# Fitting a minibinder to a type 1 fimbrial protein

The binding site on this type 1 fimbrial protein from Pseudomonadota poses a mixed chemical problem: hydrophobic side chains lie between strand edges that need hydrogen-bond partners, beside a glycine-rich loop. A 66-residue minibinder lays its first strand between those edges, with a helix, loops and a second strand alongside.

Target sequence: MKQFKIASAIALTLGLAIAGSASAQSSSGGTITFTGSVTDATCTVTGGTGTSGGTGNFSVALDQVDASVLSAAGVTANPKMFDVIIGGPGQGTCEDGKVASMSFLPSSIYIDAATGALSNALSGEATNTEIQLLDSTNAVIDLRMGAVAGMATIANNTATIPFTAQYLAVNGAATPGLVSTNVVYAVTYN

Starting binder: QIKPPRIYILALIKGKDTKEGLKRFKKLFKEVIKEIKEENPDDDNAEESQTFTDLDGNVQTLSLDD

Predicted complex (target, then binder):
């Protein structure tokens, strides 16, 4: 049945939906993203401005904040913009005119079900603080939803998707210490 | 086993101990970048540095060479 290509493309674009009805296309071992065409498989994703750089995985370091600024649940501070770069000049396999759509996977282990923000992975470090992501309009991204969080059209084999990360106090006043967290992402192309 | 791609976010909430906190933050950055490189050792595009602003308003550099 050559219908694999159609079902496969749907499964890849709905990787977050496979958890419920995905017994036909998913293995118990994880979420698989694949494309039905060669052109869909070949955009690199790299950290741009505001990141460490790097392909696939990269980091964002926030500006330091004094604990007294994060004084009560709901207080935010120190937003930092960062770019996700899709493709690059001369990457002809990253096809112009396609729309890159970026989402954050709700299966990411640090997503706090109570807030939709990212909890601190470090024990014995900062408490009552999480990391909140914002889209290009500065709207809060609820990471529990798995919705498209950013889009950009590929031109000159490149698209740039901007985000912002910021501190969020939760449950009370934040305490001093380190924060380390992460979120899994996926990019799909139409 | 292929691990899915991640964005790491690193931060420091400061109390009174400014110098020790900065040392620990730089160490955390190095550990995270080392983990990233172990998962993709052929990545030639990693810049492995970034900047942040400390509480005094000074721009600090995070790099593996510190």

All structures and effects here are computed, by comparing predicted interfaces, rather than measured. Each variant mutates the running best, initially the starting binder, and is ranked against it. Mutations are always in the binder.

## Leu10Met

Leu10, in the first strand, touches target Ser180 and makes backbone hydrogen bonds with Val60 and Leu62. Would Leu10Met make a stronger or a weaker candidate?

Result: Neither; it is predicted to be equivalent. The backbone bonds persist without the Ser180 contact, suggesting that contact is dispensable.

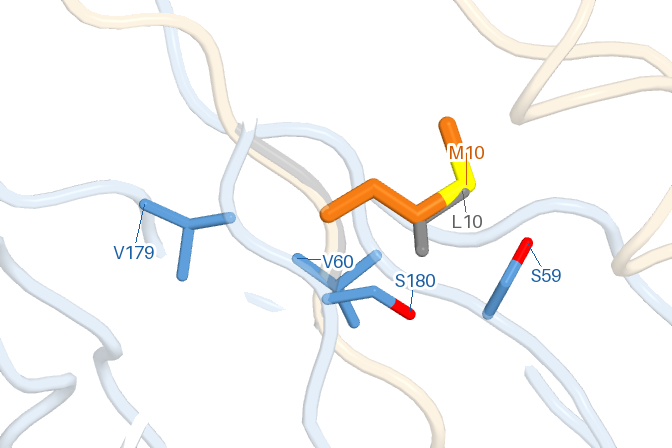
Leu10Met, with the old side chain gray, the new one orange, and target Ser59, Val60, Val179 and Ser180 blue. Only one of the repeated predictions is pictured each time, with dashes for its possible hydrogen bonds; the description keeps to bonds found in a majority of the models.

## Ala11Leu

Ala11, in the first strand, sits against target Leu62, Tyr167 and Val179. Would Ala11Leu help or hurt the interaction?

Result: Hurt, and badly, in the prediction. Leucine reaches target Ile131, but binder residues 9, 12 and 13 lose contacts. Its bulk probably unseats the strand.

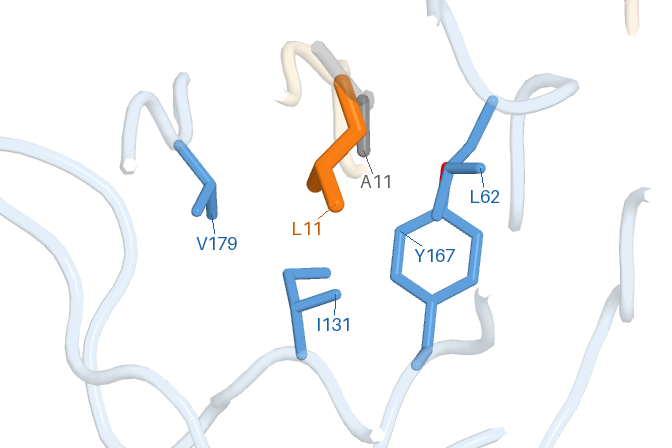
Ala11Leu with target Leu62, Ile131, Tyr167 and Val179.

## Leu28Phe

Leu28, on the helix, rests on target Leu122, Leu178 and Ser180. What's the verdict on Leu28Phe?

Result: Unfavorable: weaker predicted binding. Phenylalanine touches the same residues, so the contacts do not explain the drop.

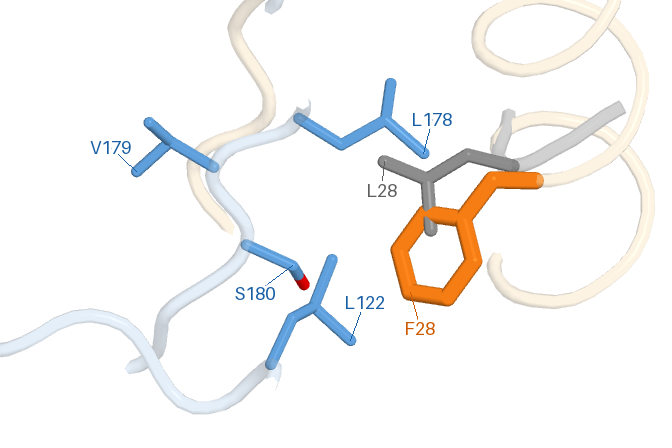
Leu28Phe with target Leu122, Leu178, Val179 and Ser180.

## Leu12Gln

The side chain of Leu12, in the first strand, meets target Gln64 and Leu178. Is Leu12Gln an upgrade?

Result: No, more of a predicted sidegrade. Glutamine still touches Leu178 and hydrogen-bonds to Gln64, so this position seems to tolerate polarity.

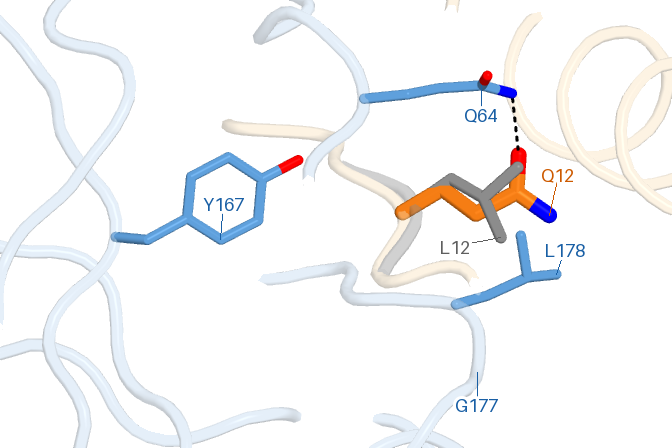
Leu12Gln with target Gln64, Tyr167 and Leu178.

## Tyr8Ala and Lys14Glu

Tyr8, in the first strand, contacts target Ser59 and Asn182; Lys14, in the following loop, contacts target Gln64. What do Tyr8Ala and Lys14Glu do to binding?

Result: Nothing notable; modelled binding holds steady. Ala8 loses Asn182, while Glu14 hydrogen-bonds to Gln64. Both keep their backbone bonds, which may matter more.

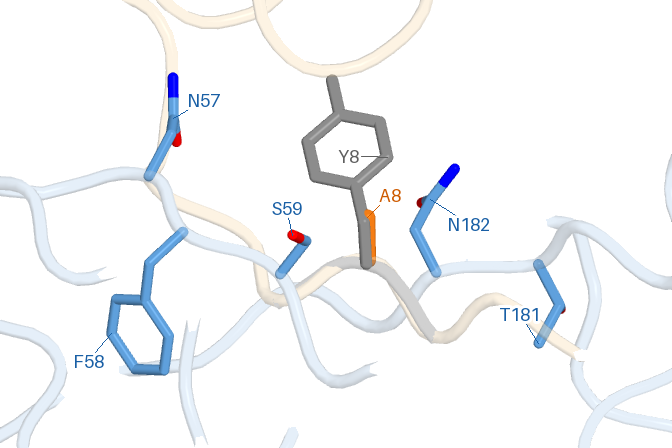
Tyr8Ala with target Phe58, Ser59 and Asn182.

## Arg6Ser

Arg6, in the first strand, lies along target residues 182 to 184, hydrogen-bonding to Asn182. What does Arg6Ser do to affinity?

Result: Nothing meaningful; predicted affinity holds. Serine gives up those apparently expendable contacts but retains backbone bonds to target Asn57 and Phe58.

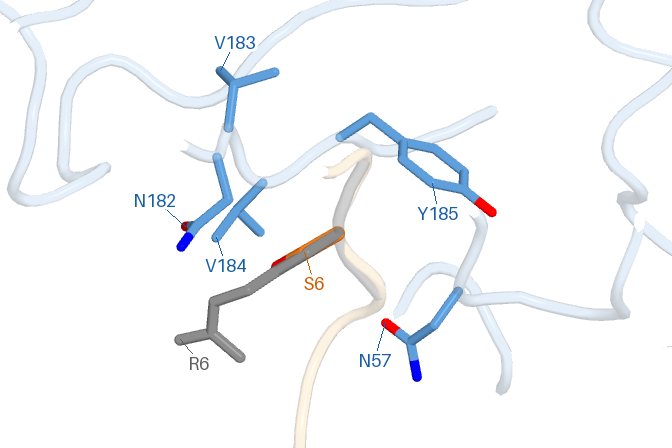
Arg6Ser with target Asn57, Asn182, Val183 and Val184.

## Ile9Leu and Leu12Met

In the first strand, Ile9 touches target Leu62, Ile131 and Thr181, and Leu12 touches target Gln64 and Leu178. Would Ile9Leu with Leu12Met be a stronger or a weaker candidate?

Result: Neither, by the computed ranking. Leu9 loses Leu62, while Met12 keeps its partners. Similar hydrophobic side chains seem to suffice.

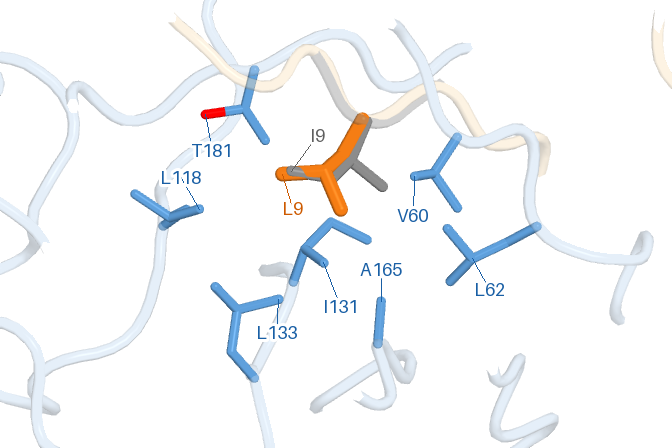
Ile9Leu with target Leu62, Ile131 and Thr181.

## Leu28Phe and Thr53Glu

Helix residue Leu28 meets target Leu122, Leu178 and Ser180; Thr53, in the second strand, lies against target Asp63. Would Leu28Phe with Thr53Glu help or hurt?

Result: Hurt, with a large predicted loss. Phe28 keeps the same neighbors, while Glu53 puts negative charge beside Asp63. Repulsion may explain why the pair fares worse than Leu28Phe alone.

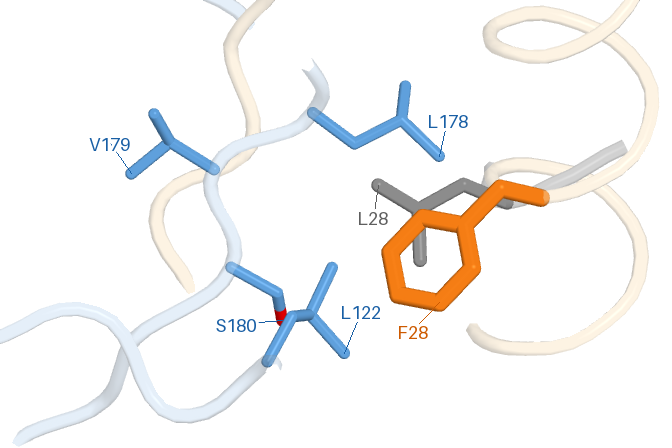
Leu28Phe with target Leu122, Leu178 and Ser180.

## Leu10Tyr and Ala11Met

In the first strand, Leu10 touches target Ser180, and Ala11 faces target Leu62, Tyr167 and Val179. What's the verdict on Leu10Tyr with Ala11Met?

Result: Unfavorable: binding is expected to weaken. Both side chains gain neighbors, including target Ala61, but binder Ile9 loses its packing against target Thr181, as with Ala11Leu. Crowding at position 11 is plausible, though neither mutation is isolated.

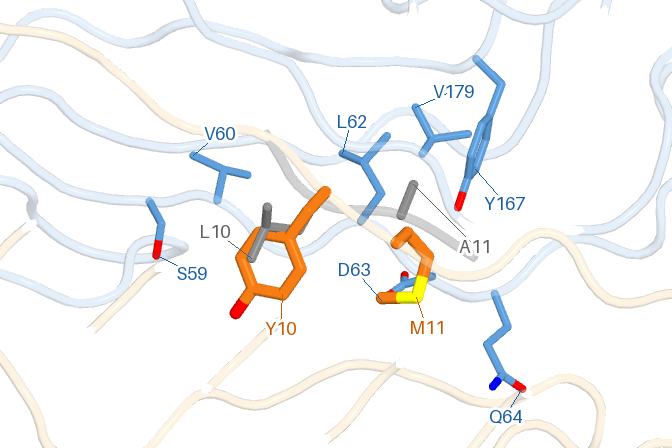
Leu10Tyr and Ala11Met with target Ser59, Leu62, Gln64 and Tyr167.

## Arg6Pro

The strand backbone at Arg6 hydrogen-bonds to target Asn57 and Phe58. Is Arg6Pro an upgrade?

Result: No, a predicted downgrade. Those bonds vanish, and binder Ile7 loses target Phe82 and Phe104. Since serine is tolerated, the likely cause is proline's constrained backbone and missing amide hydrogen.

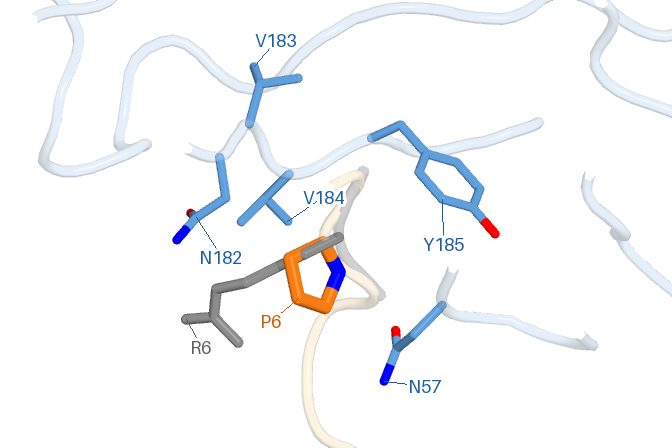
Arg6Pro with target Asn57, Asn182 and Val184.

## Ile7Leu and Ala11Leu

Ile7 nestles among target Phe58, Phe82, Phe104 and Tyr185; farther along the strand, Ala11 meets target Leu62, Tyr167 and Val179. What do Ile7Leu and Ala11Leu do to binding?

Result: They greatly weaken predicted binding. Leu7 trades Phe104 and Tyr185 for packing against target Val183, and Leu11 again reaches target Ile131. Ala11Leu alone causes a large drop, so the effect of Ile7Leu is unclear.

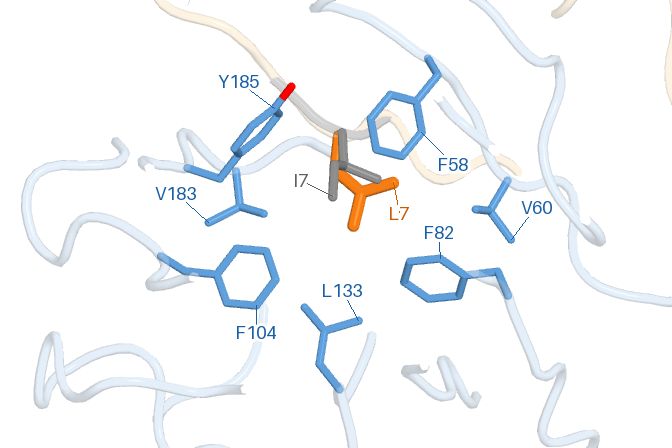
Ile7Leu with target Phe58, Phe82, Phe104 and Tyr185.

## Phe25Gln

Phe25, on the helix, leans on target Leu178. What does Phe25Gln do to affinity?

Result: Lowers it, as modelled. Glutamine still touches Leu178 and adds a hydrogen bond to target Gln64, which probably cannot make up for the ring's hydrophobic surface.

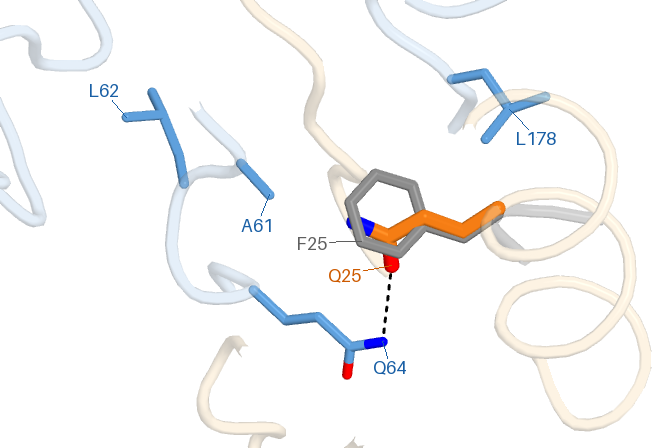
Phe25Gln with target Ala61, Leu62, Gln64 and Leu178.

## Glu47Lys

Glu47, in a binder loop, touches Ser52 in the target's glycine-rich loop. Would Glu47Lys make a stronger or a weaker candidate?

Result: Stronger, the prediction suggests, and it becomes the running best. Lys47 hydrogen-bonds to target Thr51 and the backbone of Gly47 and Gly48, while its own backbone pairs with target Gly53. Lysine's ability to donate hydrogen bonds probably suits these oxygen atoms.

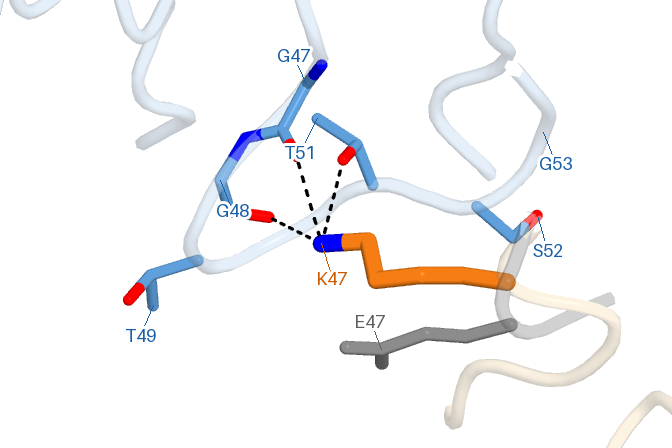
Glu47Lys with target Gly47, Gly48, Thr51, Ser52 and Gly53.

## Leu28Glu and Gln50Phe

Helix residue Leu28 now touches target Leu178 and Ser180; Gln50, in the second strand, hydrogen-bonds to target Ser52, Ser59 and Ala61. Would Leu28Glu with Gln50Phe help or hurt?

Result: Hurt severely, by prediction. Phe50 loses those hydrogen bonds, and Glu28 bonds to Ser180 but brings charge against target Leu122 and Leu178. Either could be responsible.

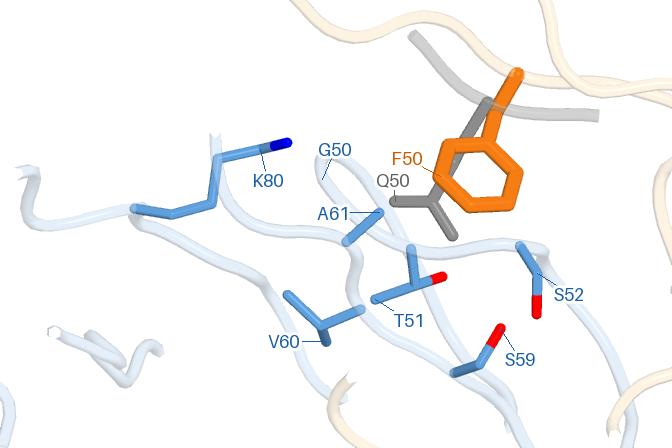
Gln50Phe with target Ser52, Ser59, Val60 and Ala61.

## Lys14Ala and Ile33Met

Loop residue Lys14 contacts target Gln64, and helix residue Ile33 contacts target Ser52. What's the verdict on Lys14Ala with Ile33Met?

Result: Favorable: stronger predicted binding, and both join the running best. Ala14 keeps its contacts, Met33 extends to target Gly53, and binder Leu12 regains a backbone bond to target Val65 that was lost with Glu47Lys. The fit may be closer, but neither mutation can take sole credit.

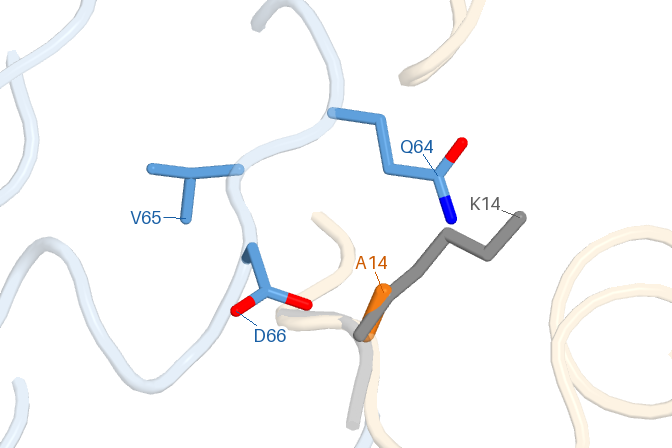
Lys14Ala with target Gln64, Val65 and Asp66.

## Ala46Phe

Ala46, in a binder loop, only grazes target Gly53 and Gly54. Is Ala46Phe an upgrade?

Result: Yes, a predicted upgrade, and it is carried forward. Phenylalanine lies against both glycines, and binder Asn45 gains a hydrogen bond to target Thr55. Glycine leaves the backbone exposed, probably giving the ring a surface to cover.

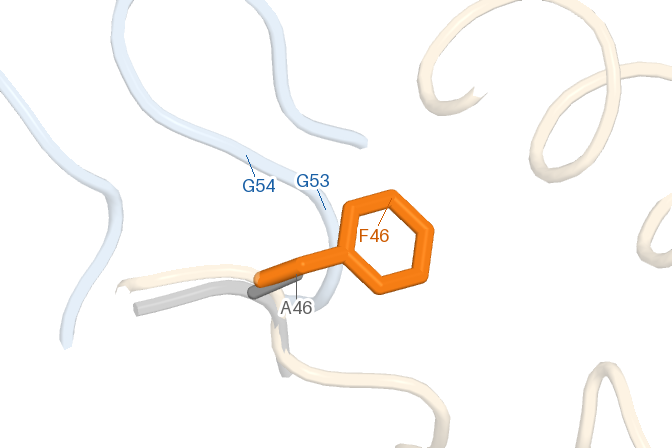
Ala46Phe with target Gly53 and Gly54.

## Phe52Ile

Phe52, in the second strand, now rests against target Asp63. What does Phe52Ile do to binding?

Result: Nothing notable; computed binding holds steady, and Phe52 stays. Isoleucine touches target Ala61 and Gln64 instead, apparently an even trade.

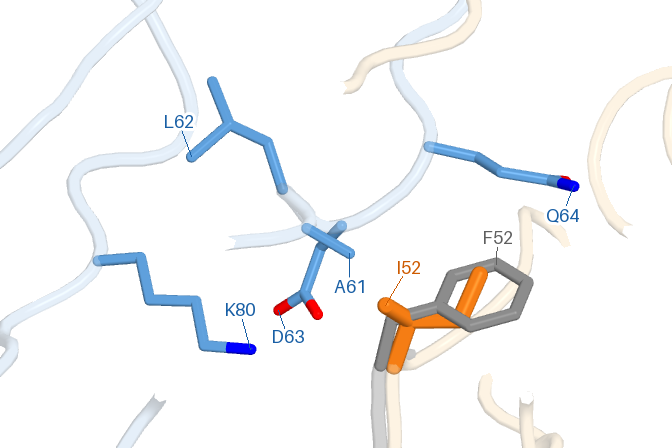
Phe52Ile with target Ala61, Asp63 and Gln64.

## The overall best design

The best design carries Lys14Ala, Ile33Met, Ala46Phe and Glu47Lys. It ranks far above the start, and its interface is predicted with confidence.

Final binder: QIKPPRIYILALIAGKDTKEGLKRFKKLFKEVMKEIKEENPDDDNFKESQTFTDLDGNVQTLSLDD

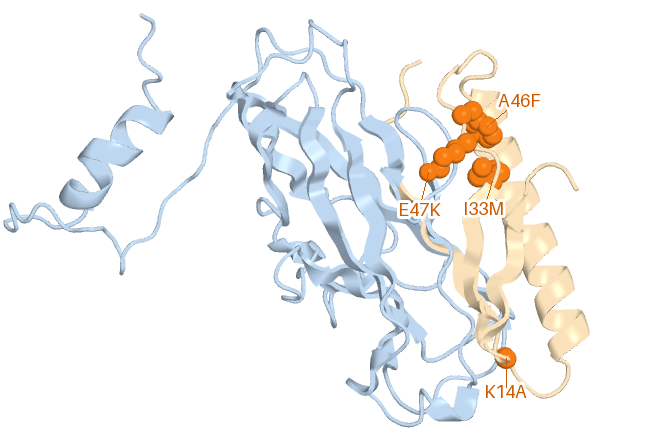
The final complex, with the target pale blue, the binder pale orange and side chains that differ from the start as orange spheres.

## What this target wants from a binder

The predictions favor a strand whose backbone pairs with the target on both sides, with hydrophobic side chains at binder positions 7, 9 and 13 and a small one, alanine, at 11. Positions 6, 8, 10, 12 and 14 tolerate some variety when their backbone bonds survive. On the helix, Phe25 and Leu28 are favored against target Leu178.

At the target's glycine-rich loop, the predictions favor an aromatic ring at binder position 46 and a hydrogen-bond donor, lysine, at 47, with Gln50 supplying polar contacts nearby. Ala14 and Met33 are favored as a pair.

They argue against bulk at 11, proline at 6, glutamine at 25 and phenylalanine at 28. Paired mutations also caution against negative charge at 53, beside target Asp63, and against combining a charged residue at 28 with the loss of Gln50's hydrogen bonds.